Minibinder mutants against a phage integrase SAM-like domain

The target was a phage integrase SAM-like domain-containing protein from Sphingobacteriaceae, possibly a single domain of it. Its site combined strands bearing hydrophobic side chains with neighbouring loops and a short helical stretch.

Target sequence: MKTVNNTFGVIFYLRKYKATNDGKTPIYARITVNGSRIDLSIKRSIEPGNWNSNKGMAKGSREEIIKLNKYLDQLQPDSLLFRLE

Starting minibinder, 93 residues: EEEEDEELEEKLAQLFKEMKRIFKKAKKLDSEEARKLIEELKKKFEELKEEVEKKGNEEQIKIFNFLHKHFRLILNGDIEIDDDDEEEEEEEE

The starting binder met the site with helices 1 and 3 and an acidic tail. Nothing was measured at the bench; all structures and binding effects were computational predictions. Each mutant was built on, and compared with, the best design so far, called the incumbent.

Mutant 1. E9T, F66A and I79V came together. Binder Glu9 (helix 1) had grazed target Val4 and Asn5, Phe66 (helix 3) had covered target Phe8, Val10, Ile31, Gln76 and Pro77, and Ile79 (tail) had met target Ile42. For this variant, binding probably persisted unchanged, and the incumbent stayed. The pose shifted, with Ala66 retaining target Phe8 and Pro77 and Val79 touching target Leu40 and Ile42. The aromatic ring appeared dispensable, at least in this combination.

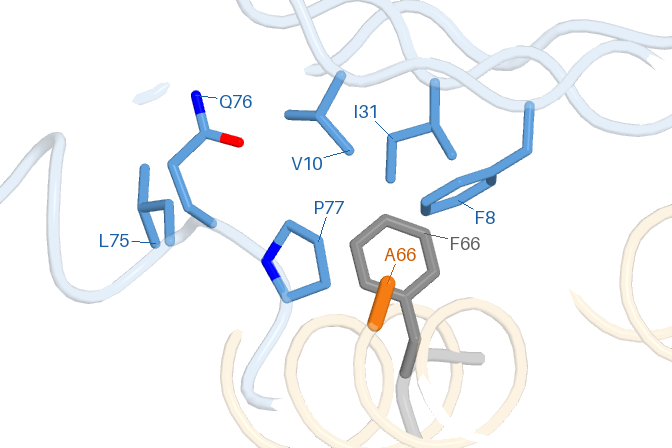
F66A, with the old side chain gray, the new one orange, and target residues including Phe8, Val10, Ile31 and Pro77 blue. In every panel, a dashed line is a polar contact in that particular model; the text follows the consensus of the predictions, so the two can differ.

Mutant 2. E9R and K17R altered helix 1, where Glu9 had brushed target Val4 and Asn5 and Lys17 had rested on target Ser36. With both arginines, the complex was predicted to be about as stable as before, and neither was kept. Arg9 only skimmed target Asn34, while Arg17 preserved the old contact, so little had changed at the interface.

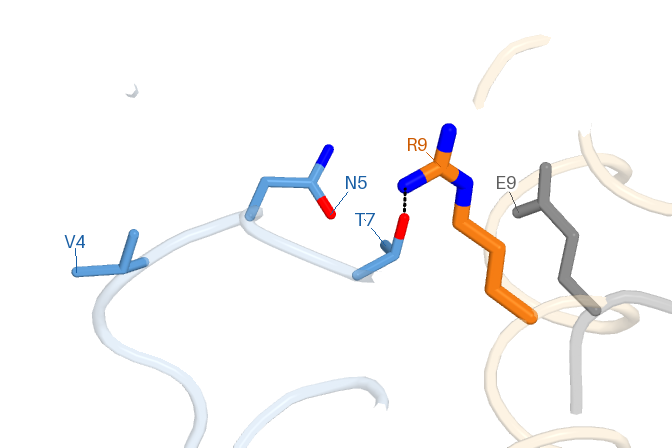
E9R with target Val4, Asn5 and Thr7.

Mutant 3. F66T alone replaced the ring lying across target Phe8, Val10, Ile31, Gln76 and Pro77. All told, this variant was predicted to bind more strongly, and it became the incumbent. Thr66 touched only target Phe8, and binder His70 gained target Leu40. A smaller residue may have let helix 3 settle better, but mutant 1 had gained the same contact without benefit, so the contacts did not fully explain the result.

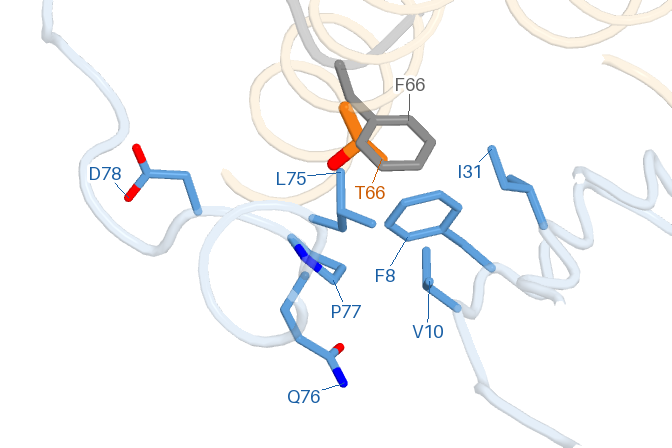
F66T with target Phe8, Val10, Ile31, Gln76 and Pro77.

Mutant 4. L67K changed a helix 3 leucine that had lightly touched target Ile31 and Val33. Under L67K, predicted affinity went down sharply, and the mutation was dropped. Lys67 grazed the same residues and target Ile38, while binder Phe16 lost target Ile31 and binder His70 lost its packing on target Leu75. The likely cost was burying a charge among hydrophobic side chains with no partner to balance it.

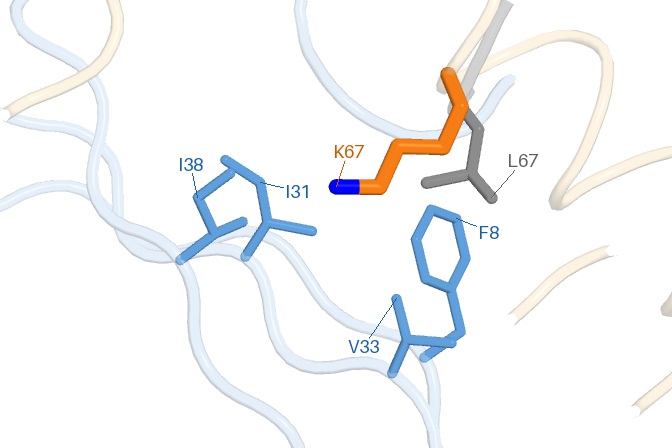
L67K with target Phe8, Ile31, Val33 and Ile38.

Mutant 5. E9K and E58K reversed the charges of Glu9, which had skimmed target Asn6 and Asn34, and Glu58 (helix 3), which had leaned on target Leu81. Binding probably remained as it was, and the incumbent stood. Lys9 brushed target Asn34 and Lys58 found no lasting partner, suggesting that both positions were peripheral.

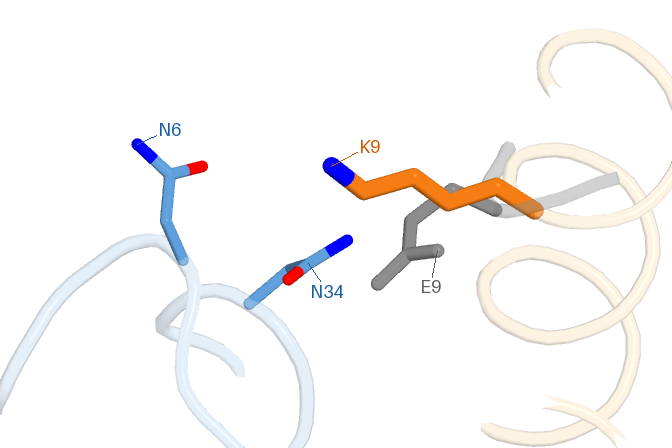
E9K with target Asn6 and Asn34.

Mutant 6. D82Q and E88I lay in the tail. Asp82 had formed salt bridges with target Arg15 and Lys18 and hydrogen bonds with target Arg15, Tyr28 and the Asp39 backbone; Glu88 had touched target Tyr17. The modelled complex was about as stable as before, and the pair was not kept. Gln82 lost the salt bridges but retained the backbone pairing and packed against target Tyr28, Asp39, Leu40 and Ser41, which may have compensated. Ile88 made no steady contact.

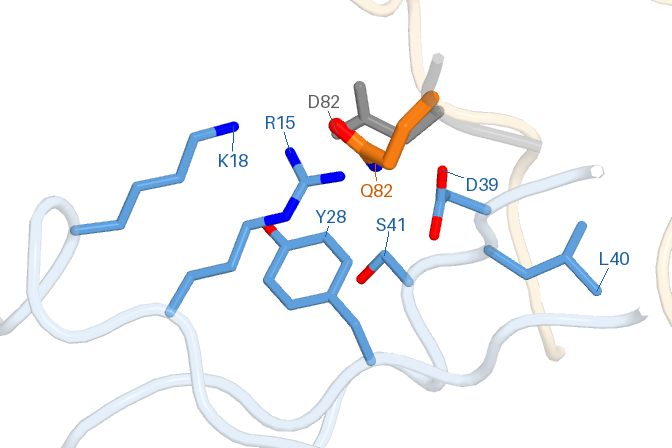
D82Q with target Arg15, Lys18, Tyr28 and Asp39.

Mutant 7. T66V, E80W and D82I were combined. Thr66 had touched target Phe8, Glu80 (tail) had paired with the backbone of target Ser41, and Asp82 had held its polar network around target Arg15, Lys18 and Tyr28. Overall, the variant was predicted to bind more weakly and was set aside. Val66 added target Pro77, Trp80 lay against target Lys43, and Ile82 lost the salt bridges, although both backbone pairings survived. Hydrophobic residues may have suited this polar surface poorly, but no single mutation could be blamed.

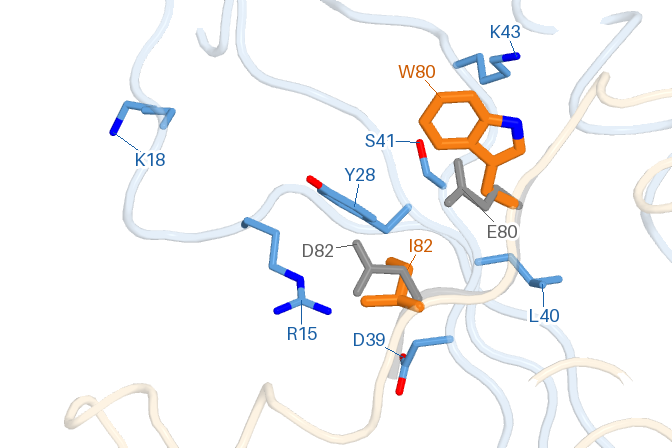
D82I and E80W with target Arg15, Lys18, Tyr28, Asp39, Ser41 and Lys43.

Mutant 8. K69E and D83Q replaced Lys69 (helix 3), which had hydrogen-bonded to the backbone of target Gln74 and Gln76, and Asp83 (tail), which had barely reached target Asp39. Predicted affinity held steady, leaving the incumbent in place. Glu69 packed against target Leu80 and formed a salt bridge with target Arg83, while Gln83 had no stable partner. One polar anchor had apparently been traded for another.

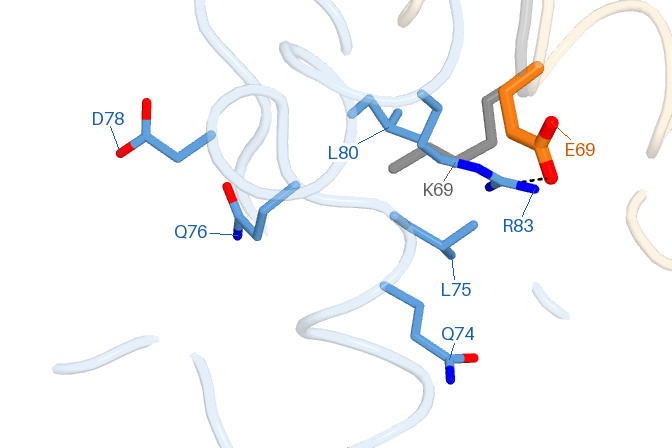
K69E with target Gln74, Gln76, Leu80 and Arg83.

Mutant 9. F16L and E53N changed Phe16 (helix 1), which had sat on target Ile31, Val33, Ser36, Arg37 and Ile38, and Glu53 (helix 2), which had touched target Leu84. Binding probably improved, and this mutant became the incumbent. Leu16 kept the same partners, binder Ala13 and Ile63 reached target Val33, and the Asn53 backbone hydrogen-bonded to target Arg83. The smaller leucine may have allowed a closer approach, though the two mutations were never separated.

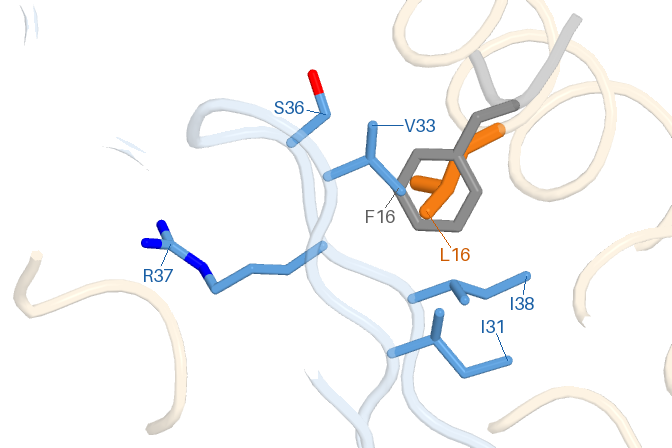
F16L with target Ile31, Val33, Ser36, Arg37 and Ile38.

Mutant 10. A13K, E59R and E90Q came together. Ala13 (helix 1) had touched target Val33, Glu59 (helix 3) had grazed target Phe8, and Glu90 (tail) had lacked a steady partner. With these mutations, the complex was predicted to be more stable, and all were carried forward. Lys13 hydrogen-bonded to the backbone of target Asn34, Arg59 and binder Glu9 also bonded to that asparagine, and Gln90 stayed free. Long polar side chains converging on this loop plausibly explained the gain, without any one earning the credit.

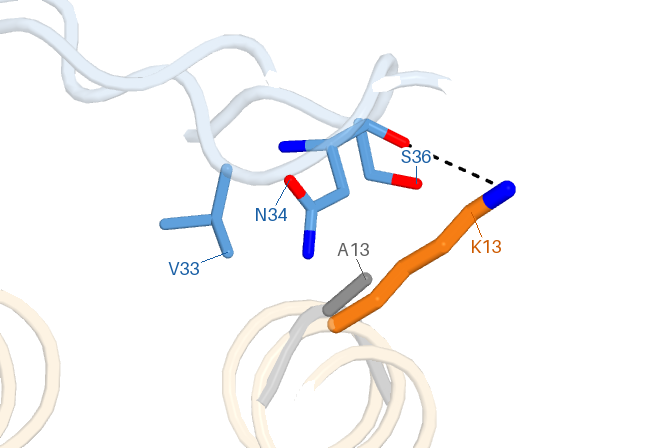
A13K with target Val33, Asn34 and Ser36.

Mutant 11. K17Y and I79V replaced Lys17, on target Ser36, and Ile79, on target Leu40 and Ile42. On balance, the variant was predicted to bind no differently, and it was not kept. Tyr17 hardly touched the serine, and Val79 retained both partners. Either branched hydrophobic residue seemed adequate at binder position 79.

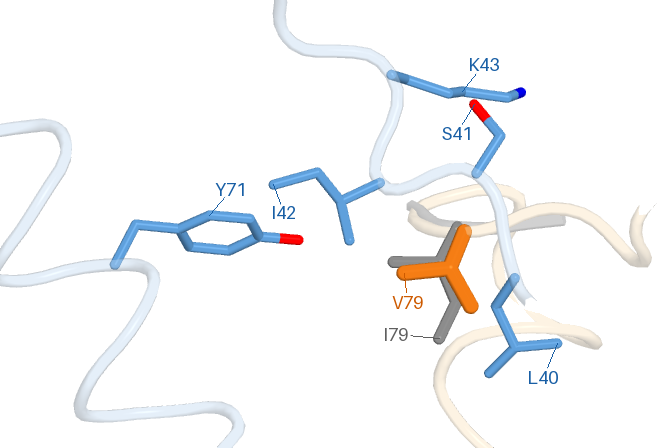
I79V with target Leu40, Ser41 and Ile42.

Mutant 12. E6R and K17F altered helix 1, where Glu6 had packed against target Lys2 and Val4 and Lys17 against target Ser36. Under this pair, computed affinity held steady, and the incumbent remained. Arg6 just brushed target Lys2 and Phe17 made no lasting contact, implying that the original contacts had contributed little.

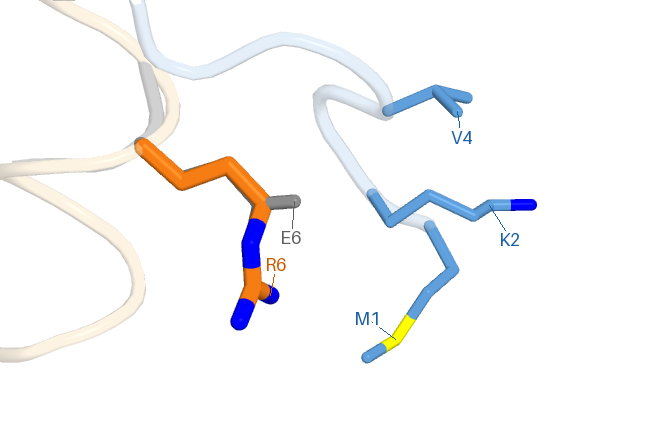
E6R with target Met1, Lys2 and Val4.

Mutant 13. E80T replaced the glutamate that had paired with the backbone of target Ser41 and formed a salt bridge with target Lys43. Binding was probably unchanged, and the mutation was not adopted. Thr80 lost the salt bridge but kept the pairing and still touched the lysine. The main chain seemed to matter more than the charge here.

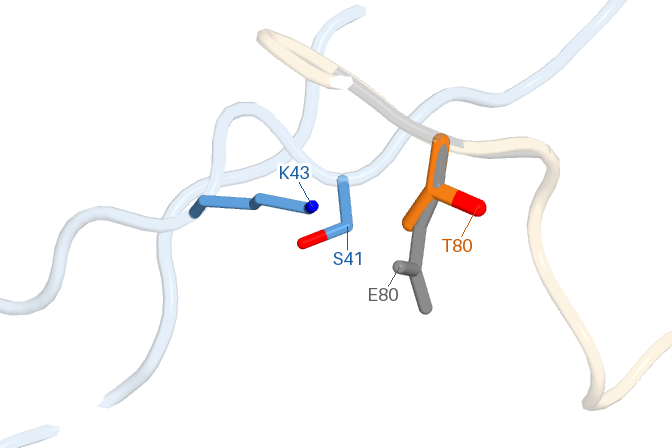
E80T with target Ser41 and Lys43.

Mutant 14. I61K and N65K lay in helix 3. Ile61 had packed against target Arg83, while Asn65 had hydrogen-bonded to the backbone of target Phe82 and touched target Leu84. The complex was predicted to be less stable, and the pair was discarded. Neither lysine held the target, and binder Lys49 lost target Leu84 and Glu85. The target's C-terminal segment had apparently loosened, perhaps partly through repulsion of its arginine.

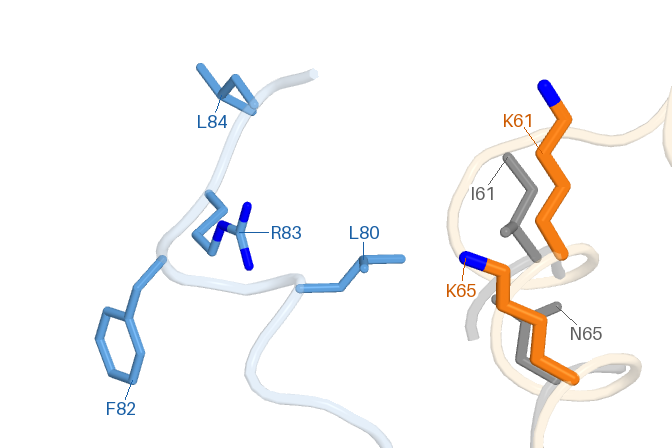
N65K and I61K with target Phe82, Arg83 and Leu84.

Mutant 15. K69A shortened the lysine that had bonded to the backbone of target Gln74 and Gln76 and now also formed a salt bridge with target Asp78. All told, the variant was predicted to bind more weakly, so Lys69 stayed. Ala69 merely touched target Leu80, and binder Asn53 lost target Arg83. Unlike the glutamate in mutant 8, alanine offered no replacement polar anchor, which probably accounted for the loss.

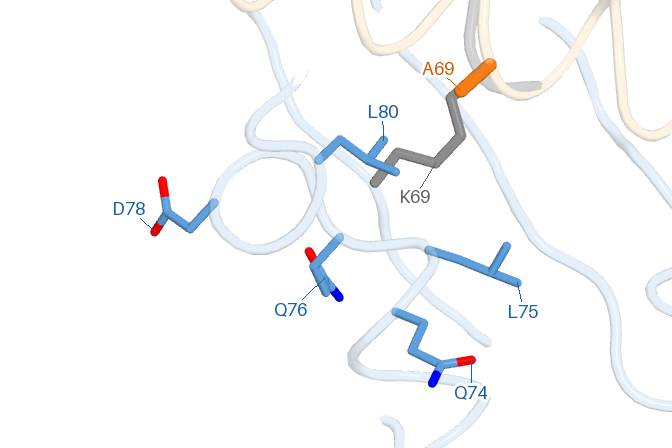
K69A with target Gln74, Gln76, Asp78 and Leu80.

Mutant 16. K17M changed the lysine resting on target Ser36. Under K17M, predicted affinity held steady, and the incumbent was retained. Met17 made the same contact. Together with the arginine, tyrosine and phenylalanine variants, this suggested a permissive position.

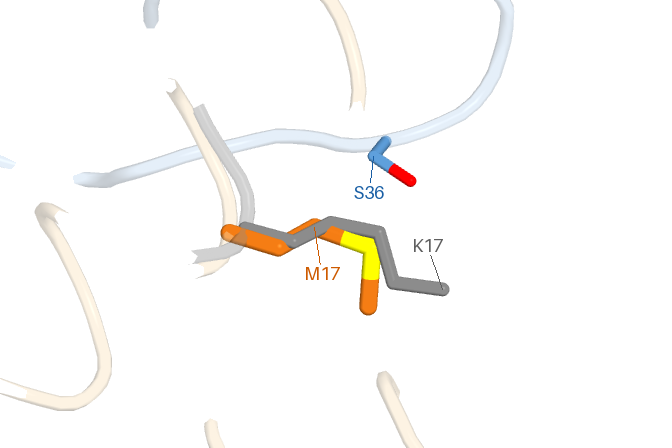
K17M with target Ser36.

The best design was mutant 10, carrying A13K, F16L, E53N, E59R, F66T and E90Q. It was predicted to bind far better than the start, with a confidently modelled interface.

Final sequence: EEEEDEELEEKLKQLLKEMKRIFKKAKKLDSEEARKLIEELKKKFEELKEEVNKKGNERQIKIFNTLHKHFRLILNGDIEIDDDDEEEEQEEE

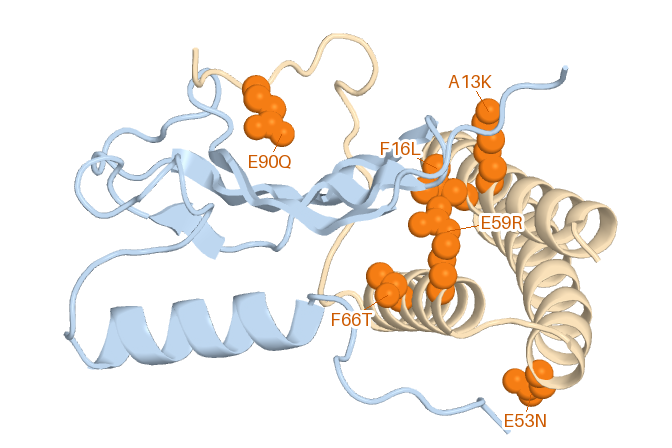
The final complex, with the target pale blue, the binder pale orange, and side chains differing from the start as orange spheres.

The predictions favored a hydrophobic centre of moderate bulk, with binder Leu16, Ile63 and Leu67 facing the patch of target Phe8, Ile31, Val33 and Ile38. Threonine was preferred to phenylalanine at binder position 66. Around this centre, the favored design placed long hydrogen-bonding side chains, binder Lys13 and Arg59, at target Asn34. It held the target's C-terminal region through binder Asn53, Ile61, Asn65 and a long charged residue at position 69. The tail paired its backbone with target Asp39 and Ser41 and offered isoleucine or valine at position 79, while its individual salt bridges appeared negotiable. Binder positions 6, 9 and 17 tolerated the substitutions tried. The predictions disfavored lysine at binder position 67 most strongly, and also alanine at 69, paired lysines at 61 and 65, and the combined hydrophobic replacements at 66, 80 and 82.